# Designing a minibinder for a HigA family antidote protein

The target is a bacterial addiction module antidote protein of the HigA family.

Target sequence: MSKSRTTTKGRTTSSPRVGKGALHSRRLPEKRPPTHPGEMLLEELLKPMGISQRLLAERMEVSSSRVAEVVRKRRGVTPKIALRLARVVGMPADFWLGLQQNWDLWQAMHRD

Starting binder sequence: MYAELKEQLRRSYLVLVGKKLSKRSQIRILAEMVRQWEDRHPAAAEANPGFQELVALIERPEADPSGLAPFIEAVFSDADQ

Structure prediction before any mutation:
Amino acid sequence: MSKSRTTTKGRTTSSPRVGKGALHSRRLPEKRPPTHPGEMLLEELLKPMGISQRLLAERMEVSSSRVAEVVRKRRGVTPKIALRLARVVGMPADFWLGLQQNWDLWQAMHRD
Amino acid sequence: MYAELKEQLRRSYLVLVGKKLSKRSQIRILAEMVRQWEDRHPAAAEANPGFQELVALIERPEADPSGLAPFIEAVFSDADQ
């Protein structure tokens, strides 16, 4: 399993390959580009609810610049910020941290 | 395993309905929770055809968030399956 998985790449198969289609292993899940937590926050919560970044920052008891930096993807969500987001917008802290973790991992995988 | 996902989705859906977000915003948020679970449990996700159907369902243009929790309950009735 593990070993033959390296050829997961099905590298070995030009045009005709896919008779078995990456054989049996082609069902490997494809990774989807993650959504940055700032994008999720702005597009799916703040805009639809009509809440400004300034009002959100006030309710989170953080600076407006911190919220703006997160929304613009210039700063990540820390555990403290995730907890404040959970308190104010209601999505669990794990949700926000998961978005951040996936973003960081994707960046690392595709930067190098 | 699936029990944690089911509870998380149920609670989050109730919160999202209370905020009166559009169905599209609700489905995007719930779908992301499903994807995060998949990222943490890739073998379980790959091995379960019901989970793969869930992913396909939430990515359809006509996805309806009100149907996700009942679908998950019906498909994953076994705890941690």

The structures and binding effects described here, however plausible, are computed predictions rather than measurements.

## Trial 1: I29F

Binder residue I29, in helix 2, rests against target E44, L45 and F95. What's the binding verdict on I29F?

Favorable: predicted binding is stronger. The phenylalanine keeps those contacts and also reaches target M40, M91 and W96, while binder S12 and M33 now meet target M91. The larger ring probably fills this hydrophobic patch more completely. The variant becomes the parent, the design on which further mutations are made.

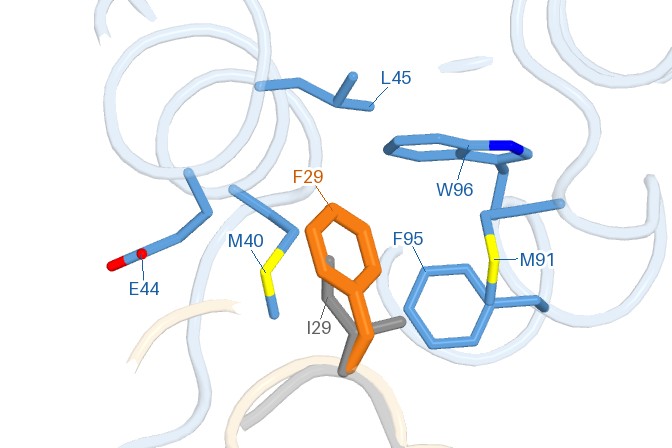
I29F is shown near target M40, E44, L45, M91, F95 and W96, with the old side chain gray, the new one orange and target residues blue. These views use one predicted model apiece and draw its polar contacts as dashes; the description keeps to bonds found in a majority of the models.

## Trial 2: S12I+S25H+F29Y+E32Q

In the parent, S12 in helix 1 touches target M91. On binder helix 2, S25 hydrogen-bonds to target E44, F29 fills the hydrophobic patch, and E32 lies against target M40, F95 and L99. Does binding go up, go down or stay flat with S12I+S25H+F29Y+E32Q?

Down, and steeply, in the prediction. No reliable bound arrangement emerges, so contacts cannot say which mutation is responsible. The parent is kept.

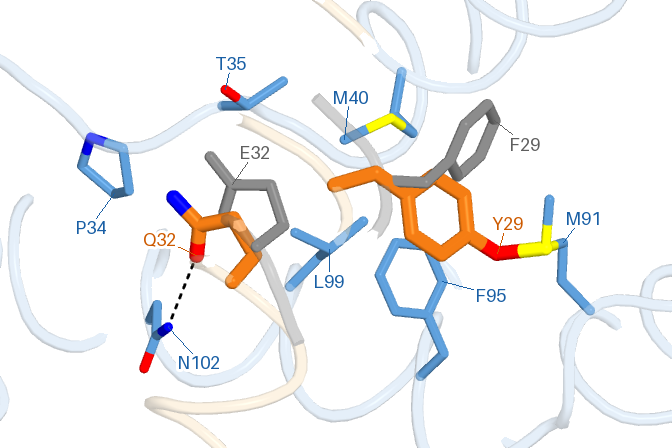
F29Y and E32Q are shown with target residues including M40, M91, F95 and L99.

## Trial 3: K19M+F29L

Binder K19, in helix 1, lies along target M49 and V89 and hydrogen-bonds to the latter's backbone, while binder F29 spans the patch. Does K19M+F29L make the association less stable?

Yes, the modelled association is far less stable. The binder shifts, its M19 only grazes the target, and its L29 misses target L45, M91 and W96. A methionine side chain cannot donate lysine's hydrogen bond, and leucine covers less surface than phenylalanine, so both may contribute. Neither is kept.

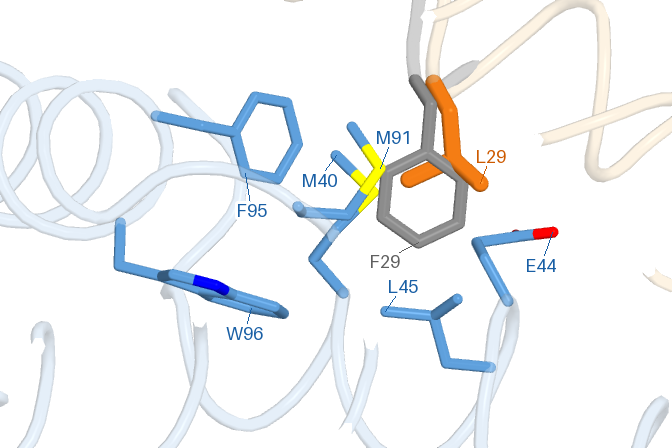
F29L is shown with target M40, E44, L45, M91, F95 and W96.

## Trial 4: S25T

Binder S25 touches target E44 and hydrogen-bonds to it. Would you expect S25T to destabilise the complex?

No, predicted stability stays about the same. Threonine also carries a hydroxyl and makes the same bond, which probably explains the tolerance, even though binder F29 loses touch with target W96. The parent retains serine.

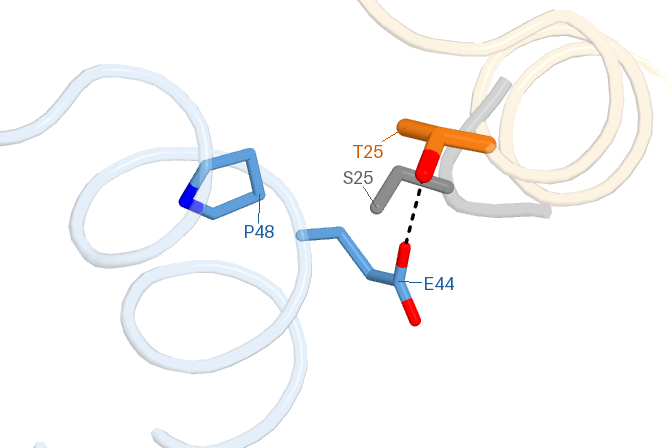
S25T is shown with target E44 and P48.

## Trial 5: E7Q

Binder E7, in helix 1, has no lasting contact with the target. Relative to the parent, is the E7Q variant a tighter or a looser binder?

Looser, by prediction. Glutamine removes a negative charge but makes no lasting contact either, so the interface offers no explanation. The parent is unchanged.

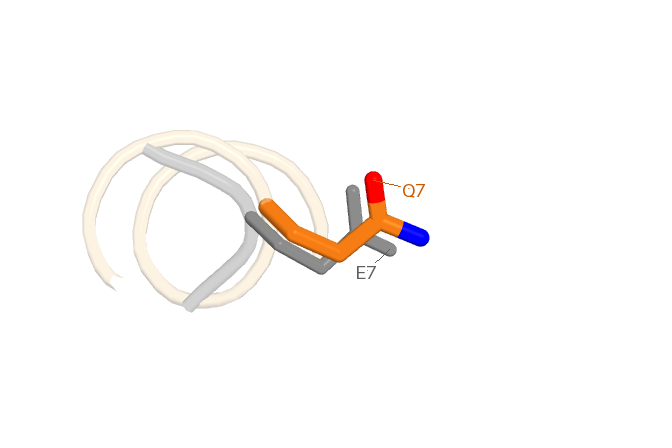
E7Q is shown with no target residue close enough to draw.

## Trial 6: Q8K+S12F+F29I+M33L

On binder helix 1, Q8 brushes target D94 and S12 touches target M91. On helix 2, F29 occupies the patch and M33 meets target M91, P92 and F95. What's the verdict on Q8K+S12F+F29I+M33L?

Unfavorable: computed binding is much weaker. Binder K8 gains a salt bridge to target D94, but the binder shifts and its F12 finds no steady partner. Binder I29 loses target M40, E44 and W96, and binder L33 loses target P92. Undoing I29F probably accounts for part of the drop, and the variant is set aside.

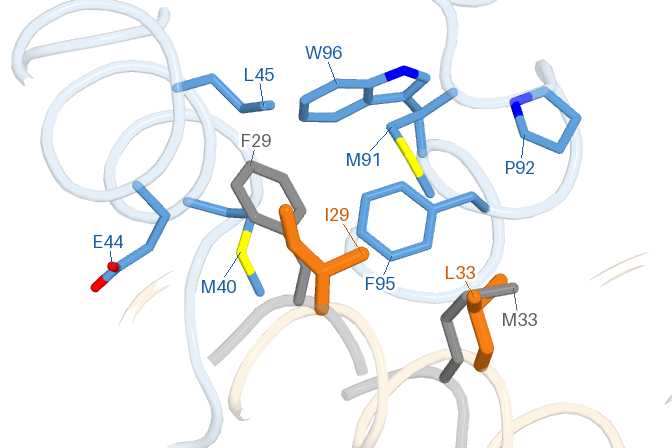
F29I and M33L are shown with target M40, E44, L45, M91, P92, F95 and W96.

## Trial 7: E7Q+E59R

Binder E7 sits outside the interface, while E59, in binder helix 4, forms a salt bridge with target R32. Up, down or flat: how does E7Q+E59R affect binding?

Up, according to the prediction. The salt bridge disappears, and neither new residue holds on to the target. The binder shifts, however, so that its R35 meets target N102 and its R40 hydrogen-bonds to the backbone of target D94, while contacts with target W96 and R27 lapse.

Since E7Q alone is unfavorable, E59R appears to drive the gain, at least alongside Q7, perhaps by letting helix 2 settle differently. Both mutations pass into the new parent.

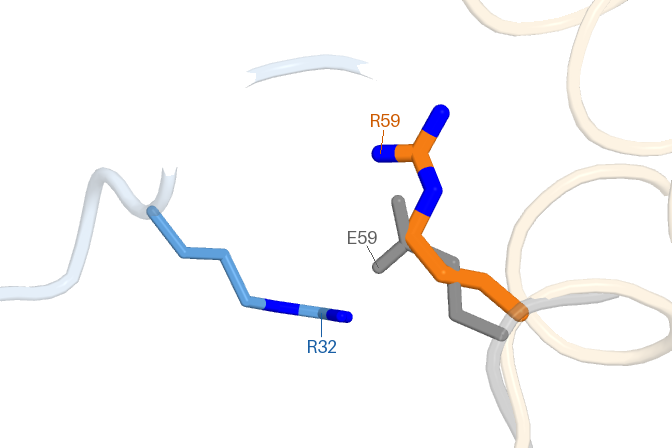
E59R is shown with target R32.

## Trial 8: K19N+F29I

Binder K19 now lies against target L45, M49 and V89, keeping its backbone hydrogen bond. Binder F29 touches target M40, E44, L45, M91 and F95. Does K19N+F29I make the association less stable?

Yes, it is predicted to be much less stable. In a shifted arrangement, the asparagine touches only target M49, and the isoleucine loses target M40 and M91. Both side chains seem too short to do their predecessors' work, and neither is carried forward.

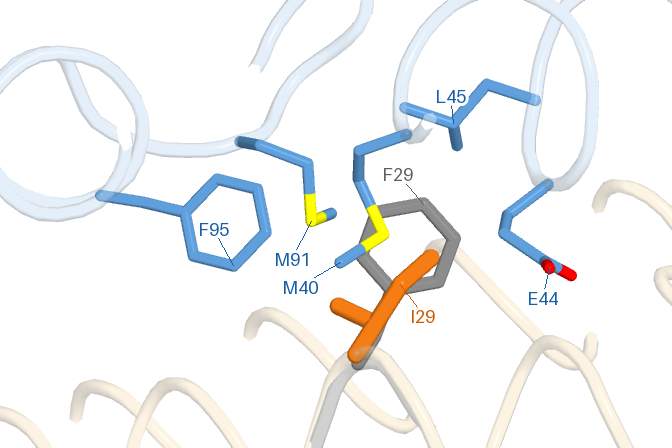
F29I is shown with target M40, E44, L45, M91 and F95.

## Trial 9: V15H+L21Y+R28H+F29Y

Binder V15, in helix 1, touches target G90, and binder loop residue L21 touches target M49. Next to F29 on binder helix 2, R28 hydrogen-bonds to target T35 and forms salt bridges with target E39 and E44. Would you expect V15H+L21Y+R28H+F29Y to destabilise the complex?

Yes, the modelled complex is greatly destabilised. Binder H15 and Y21 both bond to the backbone of target V89, and binder Y29 is still well surrounded. But the binder moves, its K19 loses its own bond to that backbone, and its H28 reaches only target E44. Histidine is shorter than arginine and mostly neutral, so the lost salt bridges are one plausible cost. The parent stands.

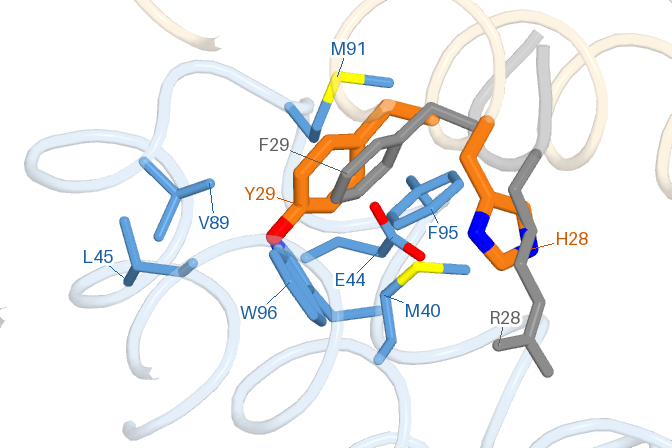
F29Y and R28H are shown with target M40, E44, L45, V89, M91, F95 and W96.

## Trial 10: S25T+E32D

Binder S25 bonds to target E44, and binder E32 rests on target M40, F95 and L99. Is the S25T+E32D variant a tighter or a looser binder than the parent?

Far looser, in the prediction, with no dependable placement on the target. S25T alone is neutral in an earlier parent, so suspicion falls on E32D. Aspartate is one methylene shorter and less suited to a helix, and may hold its charge awkwardly near the hydrophobic surface. Both mutations are dropped.

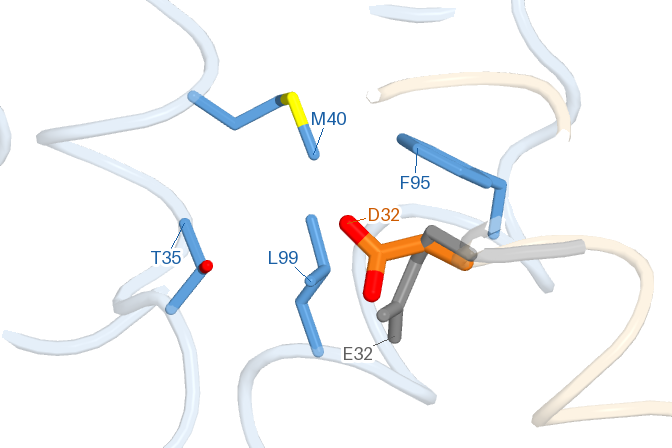
E32D is overlaid on the parent's bound position, with target T35, M40, F95 and L99.

## Trial 11: S12K+L21R

Binder S12 touches target M91, and binder L21 touches target M49. What's the binding verdict on S12K+L21R?

Unfavorable: expected binding is far weaker, and the complex cannot be modelled with confidence. Both mutations put long, charged side chains where the parent meets nonpolar methionines. That is a likely mismatch, though their separate effects are unknown. Neither is adopted.

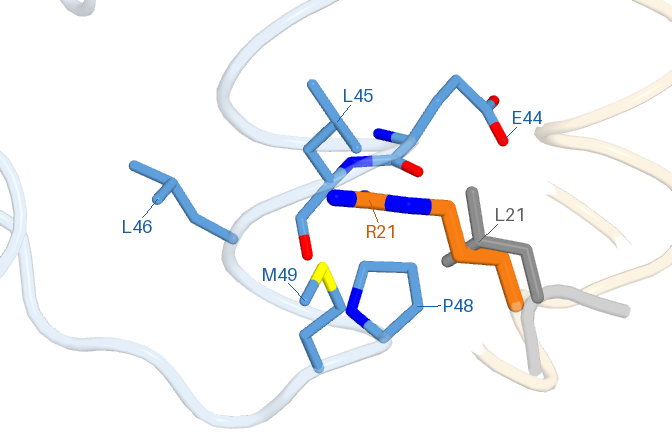
L21R is overlaid on the parent's bound position, with target E44, L45, L46, P48 and M49.

## Trial 12: E46R

Binder E46, in helix 3, makes no sustained contact with the target. Does E46R send binding up, send it down or leave it flat?

Down, by a large predicted margin. The arginine also has no steady target partner, and binder R35 loses its contact with target N102. That small change hardly explains so large an effect. The parent stays as it is.

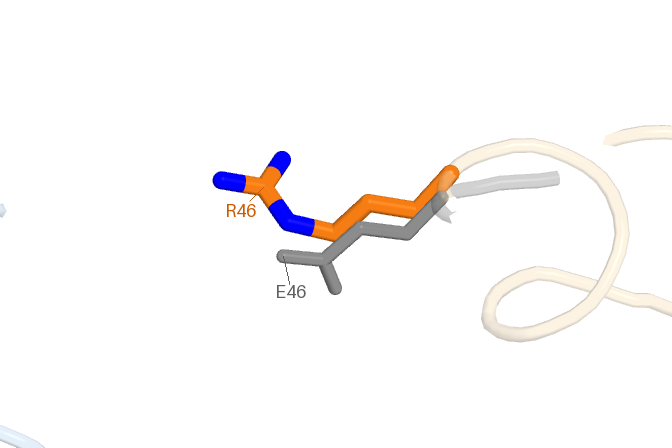
E46R is shown with no target residue near enough to draw.

## Trial 13: K19N+F29V+M33Q+A44P

Binder K19 bonds to the backbone of target V89, and binder F29 and M33 both cover target M91 and F95. A44, in binder helix 3, is off the interface. Does K19N+F29V+M33Q+A44P make the association less stable?

Yes, computed stability falls sharply, and no trustworthy bound structure results. Shorter side chains at binder positions 19 and 29, a polar one at 33 and a proline within a helix could each do harm. The variant is discarded.

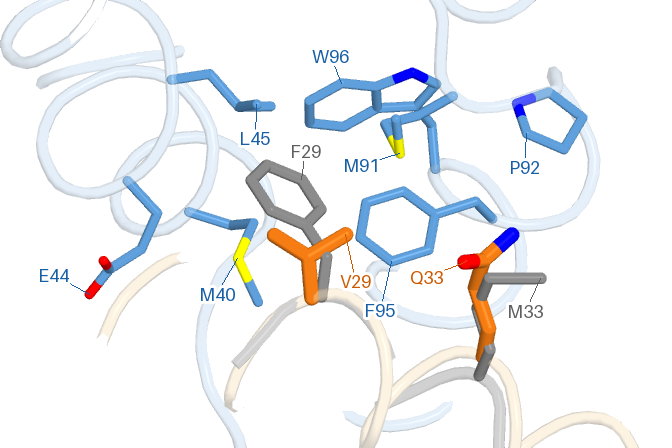
F29V and M33Q are shown with target M40, E44, L45, M91, P92, F95 and W96.

## Trial 14: E46R+A56R+P61A+E73A

Binder E46 is in helix 3, A56 and P61 in helix 4, and E73 in helix 5. None steadily touches the target. Would you expect E46R+A56R+P61A+E73A to destabilise the complex?

No, the complex is predicted to be stabilised. The new residues also stay off the interface. Elsewhere, binder L21 gains target P48 and binder D39 regains target R27, while binder E32 loses target M40 and binder R35 loses target N102.

These exchanges do not clearly explain the gain, which may come from the binder's fold or charge distribution. E46R alone is very unfavorable, so something among the other three apparently offsets or alters its effect. All four enter the new parent.

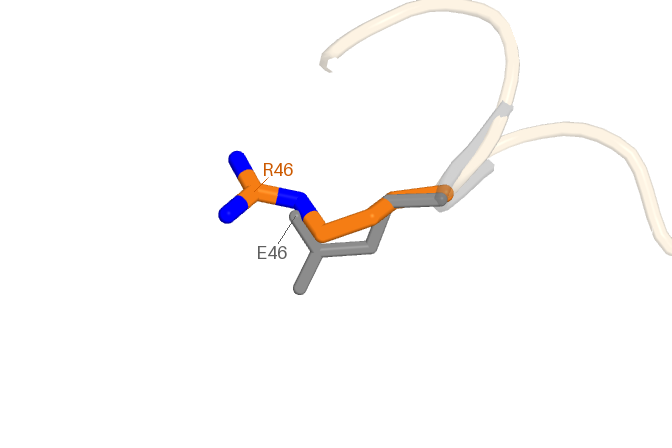
E46R is shown in this variant, with no target residue within drawing range.

## Trial 15: R24N

Binder R24 sits in helix 2 but has no steady target partner. Relative to the parent, is the R24N variant tighter or looser?

Neither; predicted affinity roughly matches the parent's. The asparagine is likewise unengaged, which may be why it matters little. Binder R40 gains a salt bridge with target D94 to no evident benefit, and the parent keeps R24.

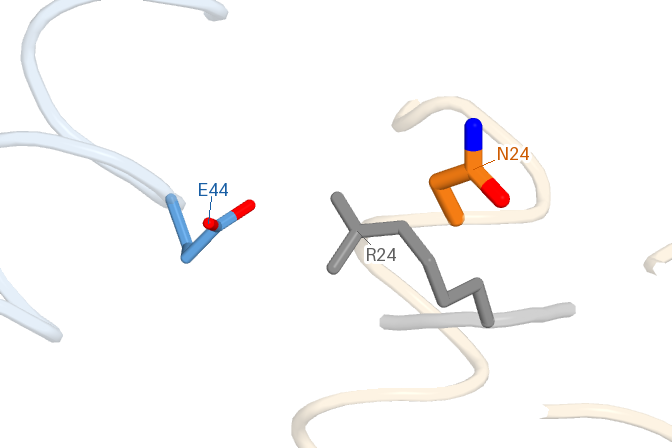
R24N is shown with target E44.

## Trial 16: F29E+Q36L

Binder F29 sits in the hydrophobic patch. Farther along helix 2, Q36 touches target F95 and G98 and hydrogen-bonds to the backbone of F95. What's the verdict on F29E+Q36L?

Unfavorable: modelled binding is much weaker, and the binder's position becomes uncertain. Glutamate would bury a charge among nonpolar residues, and leucine cannot make glutamine's side-chain hydrogen bond. Either could be costly, and neither is kept.

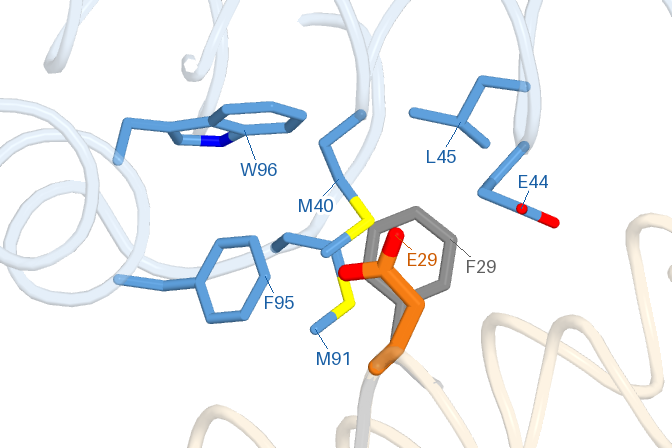
F29E is overlaid on the parent's bound position, with target M40, E44, L45, M91, F95 and W96.

## Trial 17: E32A+D39E

On binder helix 2, E32 lies against target F95 and L99, and D39 forms a salt bridge with target R27. Up, down or flat: how does E32A+D39E affect binding?

Flat, as computed. The alanine still touches target F95, and the new glutamate trades target R27 for a hydrogen bond to target N102. Unless the two effects cancel, binder position 32 needs neither length nor charge. The suspected trouble with E32D would then lie in misplaced charge or poor helix formation rather than shortness. The parent is retained.

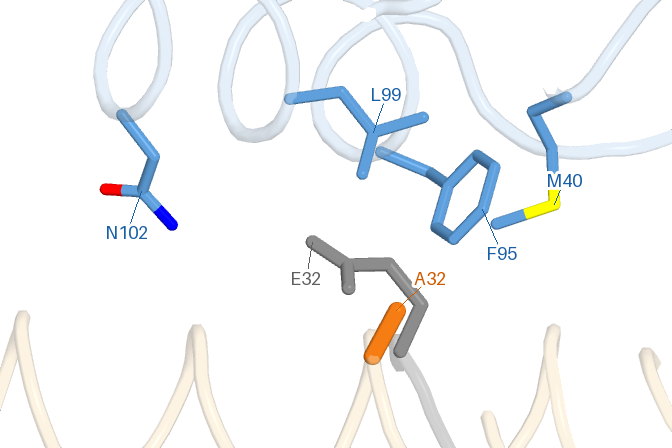
E32A is shown with target M40, F95, L99 and N102.

## The final design and what the target wants

The best design is the parent from trial 14, carrying E7Q+I29F+E46R+A56R+E59R+P61A+E73A. It is predicted to bind far better than the starting design, and its interface is modelled with confidence.

Final binder sequence: MYAELKQQLRRSYLVLVGKKLSKRSQIRFLAEMVRQWEDRHPAAARANPGFQELVRLIRRAEADPSGLAPFIAAVFSDADQ

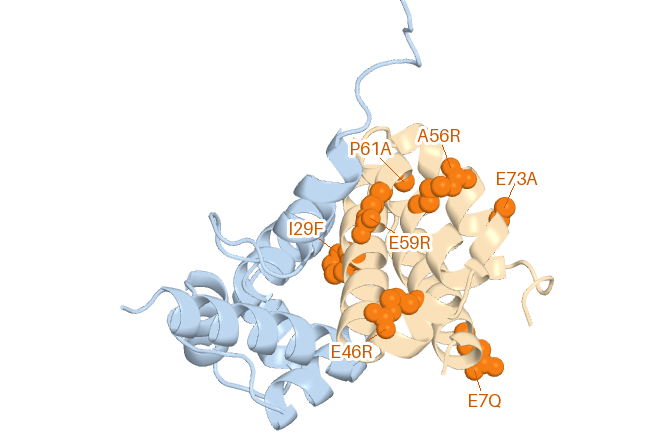
The final complex is shown with the target pale blue, the binder pale orange and the side chains that differ from the start as orange spheres.

The predictions favor a binder that covers the target's hydrophobic patch of M40, L45, M91 and F95. Phenylalanine at binder position 29 has the clearest support, since it improves on isoleucine as a single mutation. Around it, nonpolar binder residues M33, L16, V15 and L21, together with the small S12, extend the contact surface.

The favored designs also keep polar anchors around that patch, although the evidence here comes mostly from combined mutations. Binder K19 is long enough to reach the backbone of target V89, positively charged binder R28 pairs with target E39 and E44, and the amide of binder Q36 bonds to the backbone of target F95. Serine or threonine at binder position 25 serves target E44, and binder R40 bonds to the backbone of target D94. Binder positions 32 and 39 allow some latitude, accepting alanine and glutamate together.

The predictions disfavor variants with smaller or more polar residues at binder position 29, including tyrosine, and those that give up K19, R28 or Q36. They also argue against bulky residues at 12, arginine at 21 and aspartate at 32, though none of these is tested alone. Mutations away from the interface can move predicted binding in either direction, so each is best judged in the combination in which it will be used.